Scientist: The target is an outer membrane beta-barrel protein from a Flavobacteriales bacterium: MTGPQLVPVLLLVATAAFSQGGSAYVGGLVGFNISNTEANGDQTTTSWSFSPEVGTFFNDEWSGGVVLGLSGSKVTNDDGDVSDMFVFSPALYGRRWWVAGDHLSLFAGLDLSFGTGTSTTNGPPDVEADLSSFGANLNAGAALAMAERWTLLFKFAALGYASQEAGGVTTSDLGLLVDGNVTTNQFIFIG

The starting minibinder is: DEEEFFVLITLDDLTLAILIVVDDDEATVVIVELDTGDEFEVTVDLDDDTNVNIQVNFGIEPDDDGYTVAVYVRVQYGDDPPRFRHVFEN

Computed backbone of the complex, before any changes:
């Protein structure tokens, strides 16, 4: 018993934001993940995300921008629909930059995100819960200018706080991550 | 039953369409630049213990007479190293 799960249609038009400057950019991420497992009754989890971003360099040392995150997921098994979820997560970020070489810059950044959404657990009856969240992420990384107009960004350290509320239950986490991630605010080439 | 995810990104002289279709045994990603007709397509097999992550990154910067646009696709199966498949430039 499955139906259409993820049929969102999204349109991004960003022409007016660029008439003034040459330092502004538009970017983003469209993500899709599917996970099948025989555990939990042959469970399938499908998720998607769309995170358009607009940003700018205010000067040589500071940049910032806005991300409008959208995401959803659905869980199904042999018996049918198990649950689904939809989240809207606007975020703001700022970064301080230091030139470290001819092709290398380092940054420290702060991201603030705010999530709101719903989740539904399927059954007789379906049960819906409101979701809300807040995140603050202090991070550090590097940008490597590869060729021409391409810059590869790595975020290699992050200290983050997250608070989430669902159905009247609040969970808070504070964590440190030291790892490499690719983030948006510059073009990324494939080598 | 099929599941679909569709994104259309439109700027002055660029239209990029991203379609992901998931069937019981496979997922297909299609990316088309509609002004030129350039297209990229990949099909991913799904089995009982599949984990696949697909990401499409895009970036658009204005330049003197228009826009510089770049798109790449990243596909990762489980913990295997990711593969990068395609780049558009104007």
């Amino acid at each position: 018993m499955t139906g259409p799960q993820l049929v969102p249609v999204l349109l991004l038009v960003a022409t007016a934001a660029f008439s003034q400057g040459g330092s502004a950019y538009v970017g983003g991420l469209v993500g899709f993940n599917i996970s099948n497992t025989e555990a939990n009754g042959d469970q399938t989890t499908t998720s998607w995300s769309f995170s358009p971003e607009v940003g700018t360099f205010f000067n040589d040392e500071w940049s910032g921008g806005v991300v409008l995150g959208l995401s959803g997921s659905k869980v199904t098994n042999d018996d049918g629909d198990v649950s689904d979820m939809f989240v809207f997560s606007p975020a703001l970020y700022g970064r301080r930059w230091w030139v470290a070489g001819d092709h290398l810059s380092l940054f420290a950044g702060l991201d603030l995100s705010f999530g709101t959404g719903t989740s539904t657990t399927n059954g007789p009856p379906d049960v819906e819960a409101d979701l809300s969240s807040f995140g603050a992420n202090l991070n550090a990384g590097a940008a490597l200018a590869m060729a021409e107009r391409w810059t590869l960004l790595f975020k290699f350290a992050a200290l983050g706080y997250a608070s989430q509320e669902a159905g009247g239950v609040t969970t808070s986490d504070l964590g440190l991550l030291v790892d490499g991630n690719v983030t948006t605010n510059q073009f990324i080439f494939i080598g | 039953d099929e599941e679909e995810f569709f994104v259309l990104i439109t700027l002055d002289d660029l239209t990029l369409a991203i379609l992901i279709v998931v069937d019981d045994d496979e997922a297909t990603v299609v990316i088309v630049e509609l002004d030129t007709g350039d297209e990229f397509e990949v099909t991913v097999d799904l089995d009982d213990d599949t984990n696949v992550n697909i990401q499409v990154n895009f970036g658009i910067e204005p330049d003197d007479d228009g826009y510089t646009v770049a798109v790449y696709v990243r596909v990762q199966y489980g913990d295997d190293p990711p593969r990068f498949r395609h780049v558009f430039e104007n």

Every structure and outcome here is computed, not measured.

The first mutant is E3D, F5L, F6E and L11I. Binder E3 touches target Q5, F5 touches V30 and W48, F6 touches V9, and L11 touches A14. Is this a better or a worse binder?

Colleague: A better one, by prediction, and it becomes the reference. I11 meets target V26 and binder Y72 reaches F187, while L5 makes only light contact and D3 and E6 nothing lasting. The new hydrophobic contacts may help, but no mutation can be singled out.

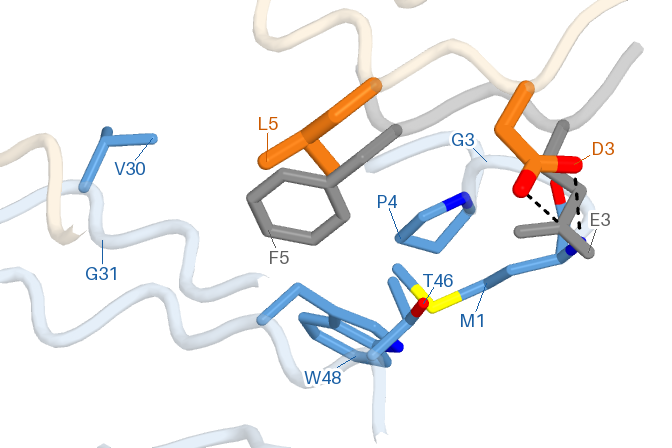
F5L and E3D near target V30, G31 and W48, with old side chains gray, new ones orange and target residues blue. Dashes in these pictures mark polar contacts in a single prediction; the description keeps to bonds found in a majority of the models.

Scientist: Next are E6P, D12K, V52I and I54L. E6 and D12 have no partners, while V52 and I54 pair backbones with target I34 and F32. What happens to the interaction?

Colleague: It is predicted to loosen greatly, with no reliable placement of the binder. Proline lacks a backbone NH and may disrupt the first strand, but there are no contacts to check that against.

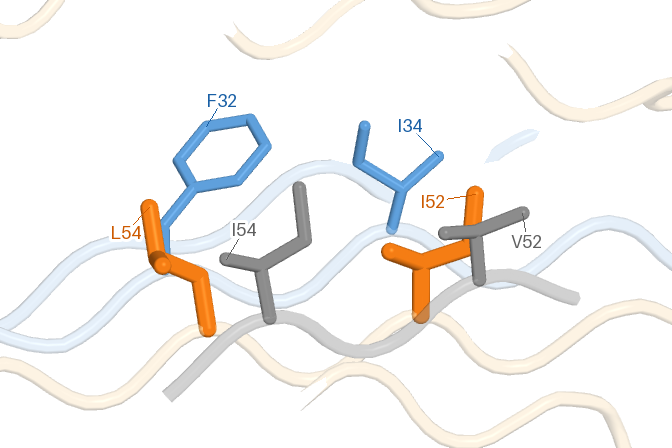
V52I and I54L beside target F32 and I34.

Scientist: What do E4R, D12S, D49E and F84W do to affinity? Only D49 has a partner, the similarly charged target E38.

Colleague: Predicted affinity holds steady, so the reference stays. E49 leaves E38 and brushes N36. The other three remain off the interface, probably why they are tolerated.

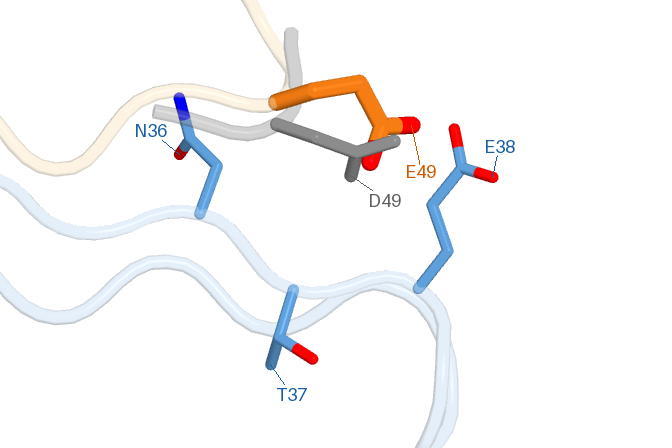
D49E near target N36, T37 and E38.

Scientist: Are E4V, L5F, D12M and A70F bad news? L5 grazes target V30, G31 and W48, A70 lies against W150 and F189, and the others touch nothing consistently.

Colleague: Yes, predicted binding suffers. F5 meets target T46 and F70 keeps W150, but the binder moves, with V7 losing V30 and F50, and I11 losing V26. Those hydrophobic losses may be the cost.

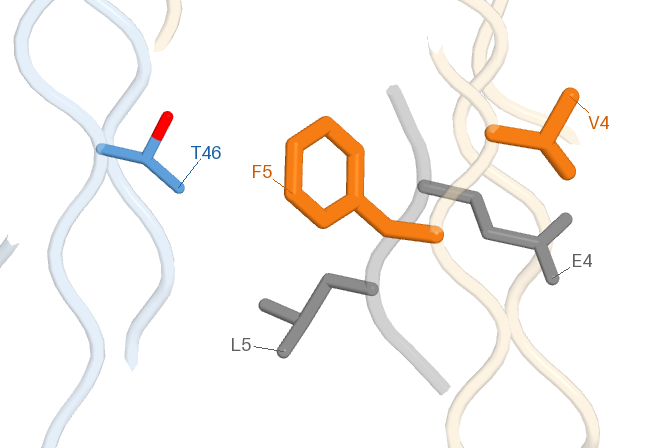
L5F and E4V near target T46, with the old binder overlaid on the new pose.

Scientist: Take E4I, V7I, I9R and Y72F. E4 is free, V7 rests on target V30 and F50, I9 skims L10 and F50, and Y72 touches F187. Better binder or worse?

Colleague: Worse, in the model. I7 keeps its partners, I4 brushes target L6, and F72 switches to W150. R9 sits loosely among mostly nonpolar residues such as L11, L12 and V26, plausibly a poor home for a charge.

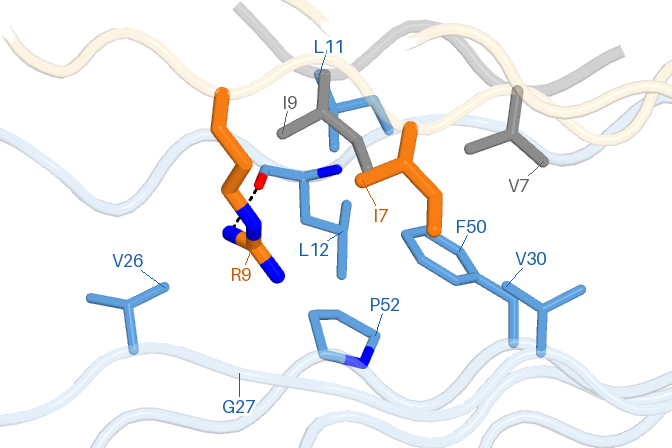
I9R and V7I among target L11, L12, V26, V30 and F50.

Scientist: How do D49E, I60T, F84M and H86E affect the interaction? D49 is by target E38, I60 pairs backbones with V26, F84 is free, and H86 grazes W150.

Colleague: They are expected to loosen it. T60 adds a hydrogen bond to target V26 and binder E89 gains a salt bridge with R149, but I11 loses V26 and P62 loses F18. Perhaps the polar gains cannot repay the lost packing.

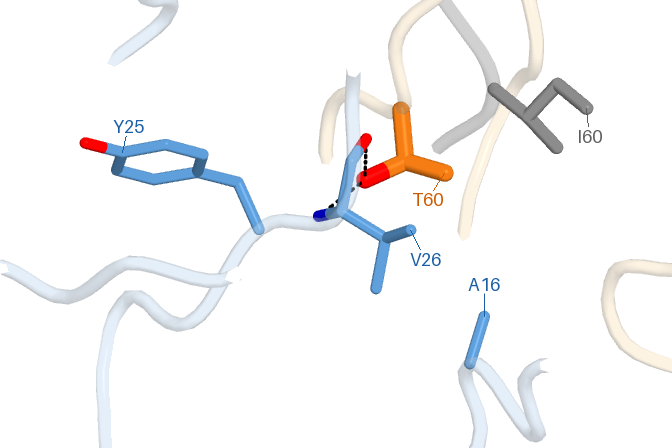
I60T beside target A16, Y25 and V26.

Scientist: And affinity with I54V, E61D, D63E and A70F? I54 pairs with target F32, E61 only skims the area around R149, D63 is free, and A70 touches W150 and F189.

Colleague: Predicted affinity rises, making this the reference. D61 and E63 both form salt bridges with target R149, and F70 meets F187. The binder resettles, bringing L5, V7 and V54 against F32 and I9 against V30, though V7 and I11 lose earlier partners. Charge pairing and packing probably both help. A70F also appeared in a weaker mutant, so it guarantees nothing.

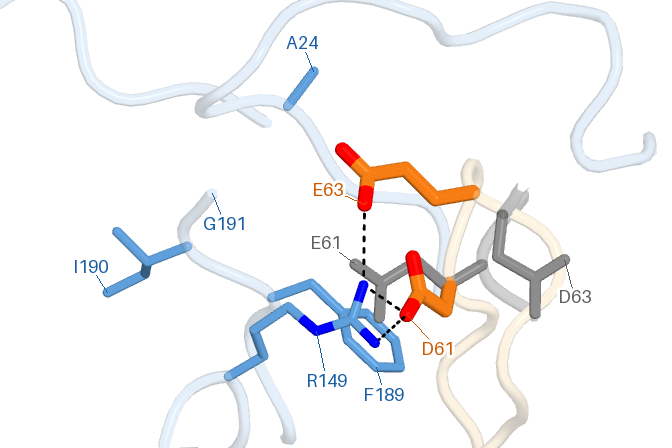
E61D and D63E near target R149 and F189.

Scientist: Are E6F, T50H, N51L and V54T bad news? E6 brushes target L6 to P8, T50 and V54 pair with N36 and F32, and N51 hydrogen-bonds to N33 and S35.

Colleague: Yes, predicted binding suffers badly. The backbone pairing survives, but leucine cannot make N51's side-chain hydrogen bonds, and T54 puts a hydroxyl against target F32. Binder I18 and L46 also lose their contacts. Reversing the polarity at 51 and 54 likely mismatches both sites.

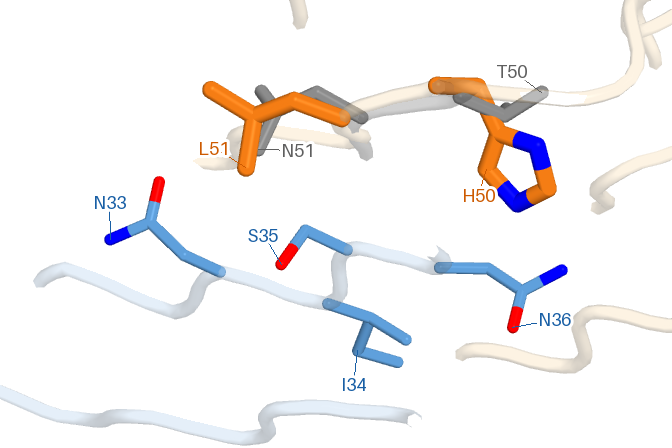
N51L and T50H along target N33, I34, S35 and N36.

Scientist: Do I9L, N57E and Y72F make a better or a worse binder? I9 touches target V30, N57 touches F187, and Y72 is just within reach of N185.

Colleague: A much worse one, computationally. The binder shifts, L9 loses contact, E57 lies against target L29, and F72 only skims F187. Binder I20 and V52 stop packing against I34. A charge beside leucine and the thinner packing could both contribute.

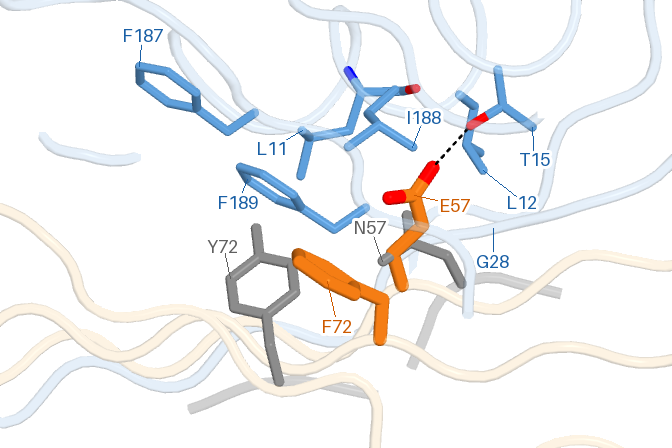
N57E and Y72F near target G28, F187 and F189, with the old binder overlaid on the new pose.

Scientist: What about the interaction with L8A, I18R, F58I and F84Q? L8 grazes target V9 to L11, I18 touches F32, F58 covers G27, G28, L29 and F50, and F84 is free.

Colleague: The model has it loosening sharply. I58 keeps only the backbone bond to target G28, R18 has no partner, and the displaced binder loses I20's and V22's packing. Glycines leave room that a broad ring can fill, which isoleucine probably does less well.

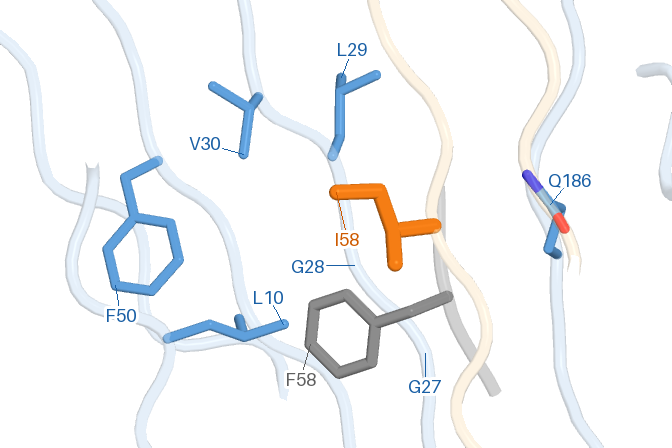
F58I beside target G27, G28, L29 and F50.

Scientist: Where does affinity go with I18L, V52S and N57G? The old residues lie against target F32, I34 and F187, respectively.

Colleague: Far down, by prediction. S52 keeps the backbone pairing but no longer packs against target I34, G57 loses F187, and L18 moves to V30 as the binder shifts. This suggests backbone bonds need side-chain support.

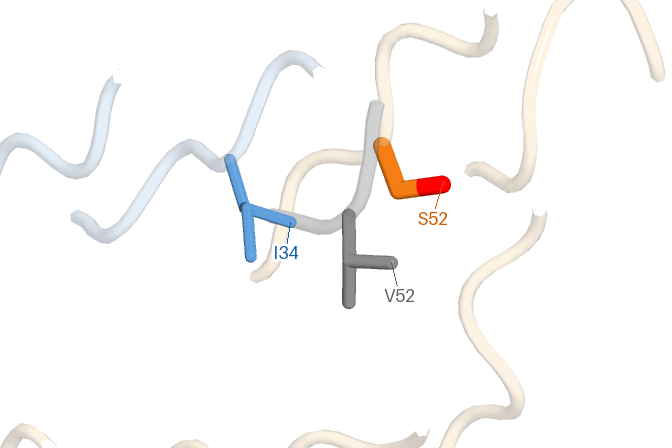
V52S beside target I34.

Scientist: Are D3L, I18G, V52S and F70Q bad news? D3 lightly touches target T2, Q5, K74 and T76, while the others meet F32, I34 and F187.

Colleague: Yes, predicted binding falls steeply, and no trustworthy arrangement emerges. Removing three hydrophobic side chains from the interface together is a plausible cause.

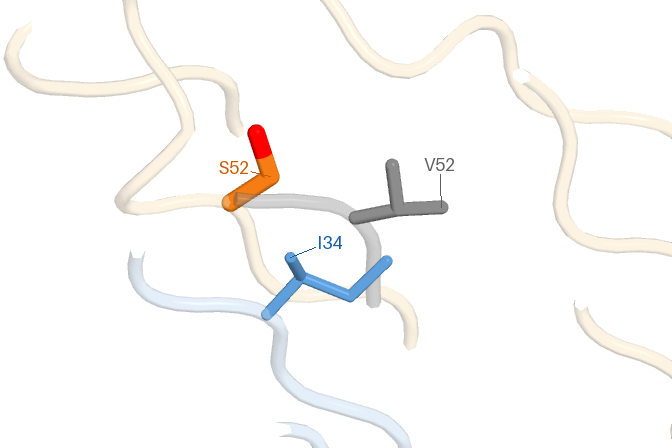
V52S next to target I34.

Scientist: Now D1A, I60F and D61E. D1 brushes target T2, I60 pairs with V26, and D61 touches F189 and forms a salt bridge with R149. Better or worse?

Colleague: Predicted to be far worse. E61 keeps the salt bridge, but F60 touches target V26 without the backbone bond. The binder moves, and T68 and F70 lose W150 and F187, respectively. The bulky ring may push the strands apart.

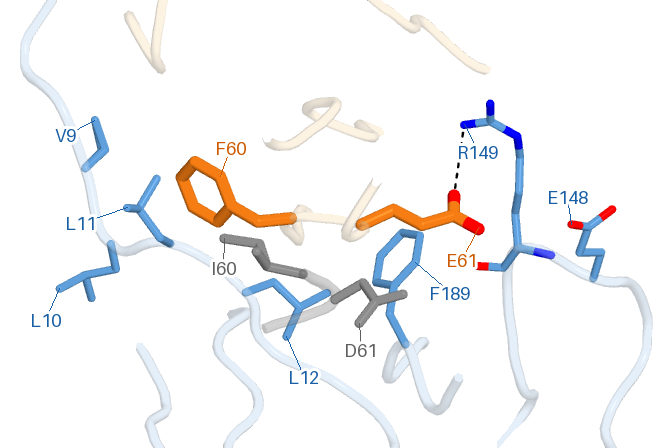
I60F and D61E near target L10, L12, R149 and F189.

Scientist: What do T10E, Q55F and T68I do to the interaction? T10 grazes target L11 and L12, Q55 touches L29, and T68 touches W150 and F187.

Colleague: They are predicted to tighten it, giving a new reference. F55 spans target L29 and T183, I68 keeps both aromatic partners, and E10 remains peripheral. Swapping polar side chains for hydrophobic ones likely suits these surfaces, though their shares cannot be separated.

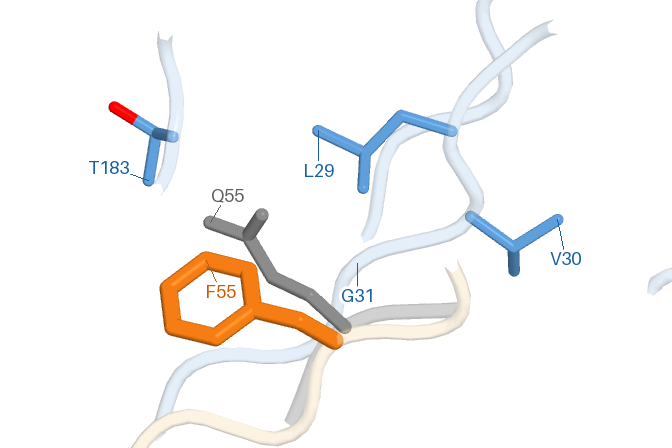
Q55F near target L29 and T183.

Scientist: How does affinity respond to L8V, D49R, D61Y and E63W? L8 skims target V9 and L10, D49 skims N36 to E38, and D61 and E63 form salt bridges with R149.

Colleague: Predicted affinity drops greatly. R49 gains a salt bridge with target E38, but Y61 and W63 give up those with R149 for packing. The binder shifts, with V7 and I18 losing F32 and I9 losing V30. The acids probably help hold it in place.

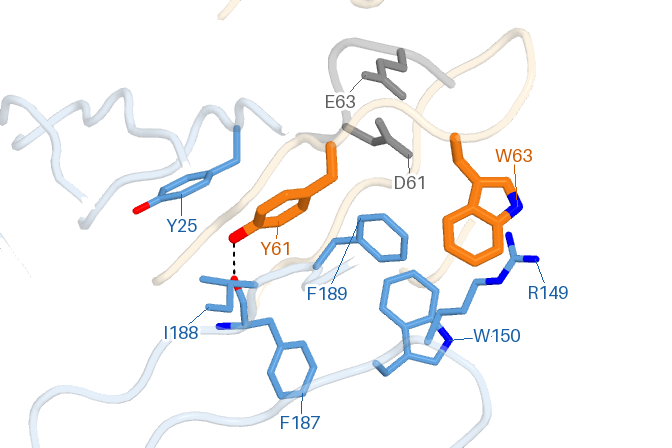
D61Y and E63W near target Y25, R149 and F189.

Scientist: Which design is best overall?

Colleague: The one carrying the first mutant's changes, then I54V, E61D, D63E and A70F, then T10E, Q55F and T68I. It is predicted to bind far better than the start, with a confidently modelled interface: DEDELEVLIEIDDLTLAILIVVDDDEATVVIVELDTGDEFEVTVDLDDDTNVNVFVNFGIDPEDDGYIVFVYVRVQYGDDPPRFRHVFEN

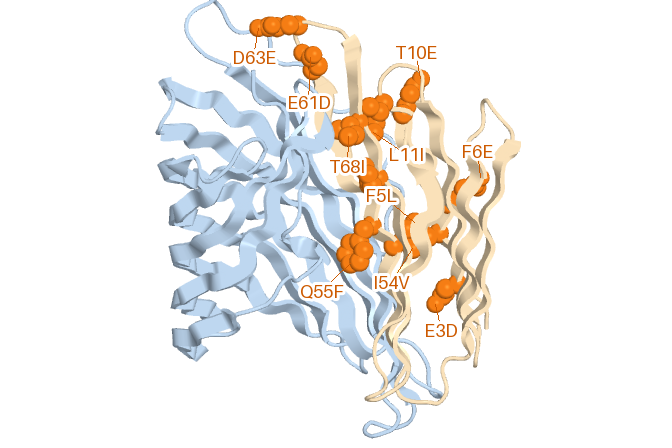
The final complex, target pale blue and binder pale orange, with side chains that differ from the start as orange spheres.

Scientist: So what does this target want?

Colleague: The predictions favor a binder strand, residues 50 to 60, pairing its backbone with target V26 to N36. Along it they favor small hydrophobic side chains at 52 and 54 against I34 and F32, a hydrogen-bonding N51 for N33, and phenylalanines at 55 by L29 and at 58 over the glycines. Binder L5, V7, I9, I18, I20 and V22 add hydrophobic cover for V30, F32 and I34. Further along, they favor acids at 61, 63 and 64 around target R149, and hydrophobic I68 and F70 against the W150 and F187 patch.

Since mutations always come in groups, the warnings are inferences: avoid charges at binder 9, 18 and 57, polar side chains at 52 and 54, replacing I60 or F58, and trading the acids near R149 for aromatics.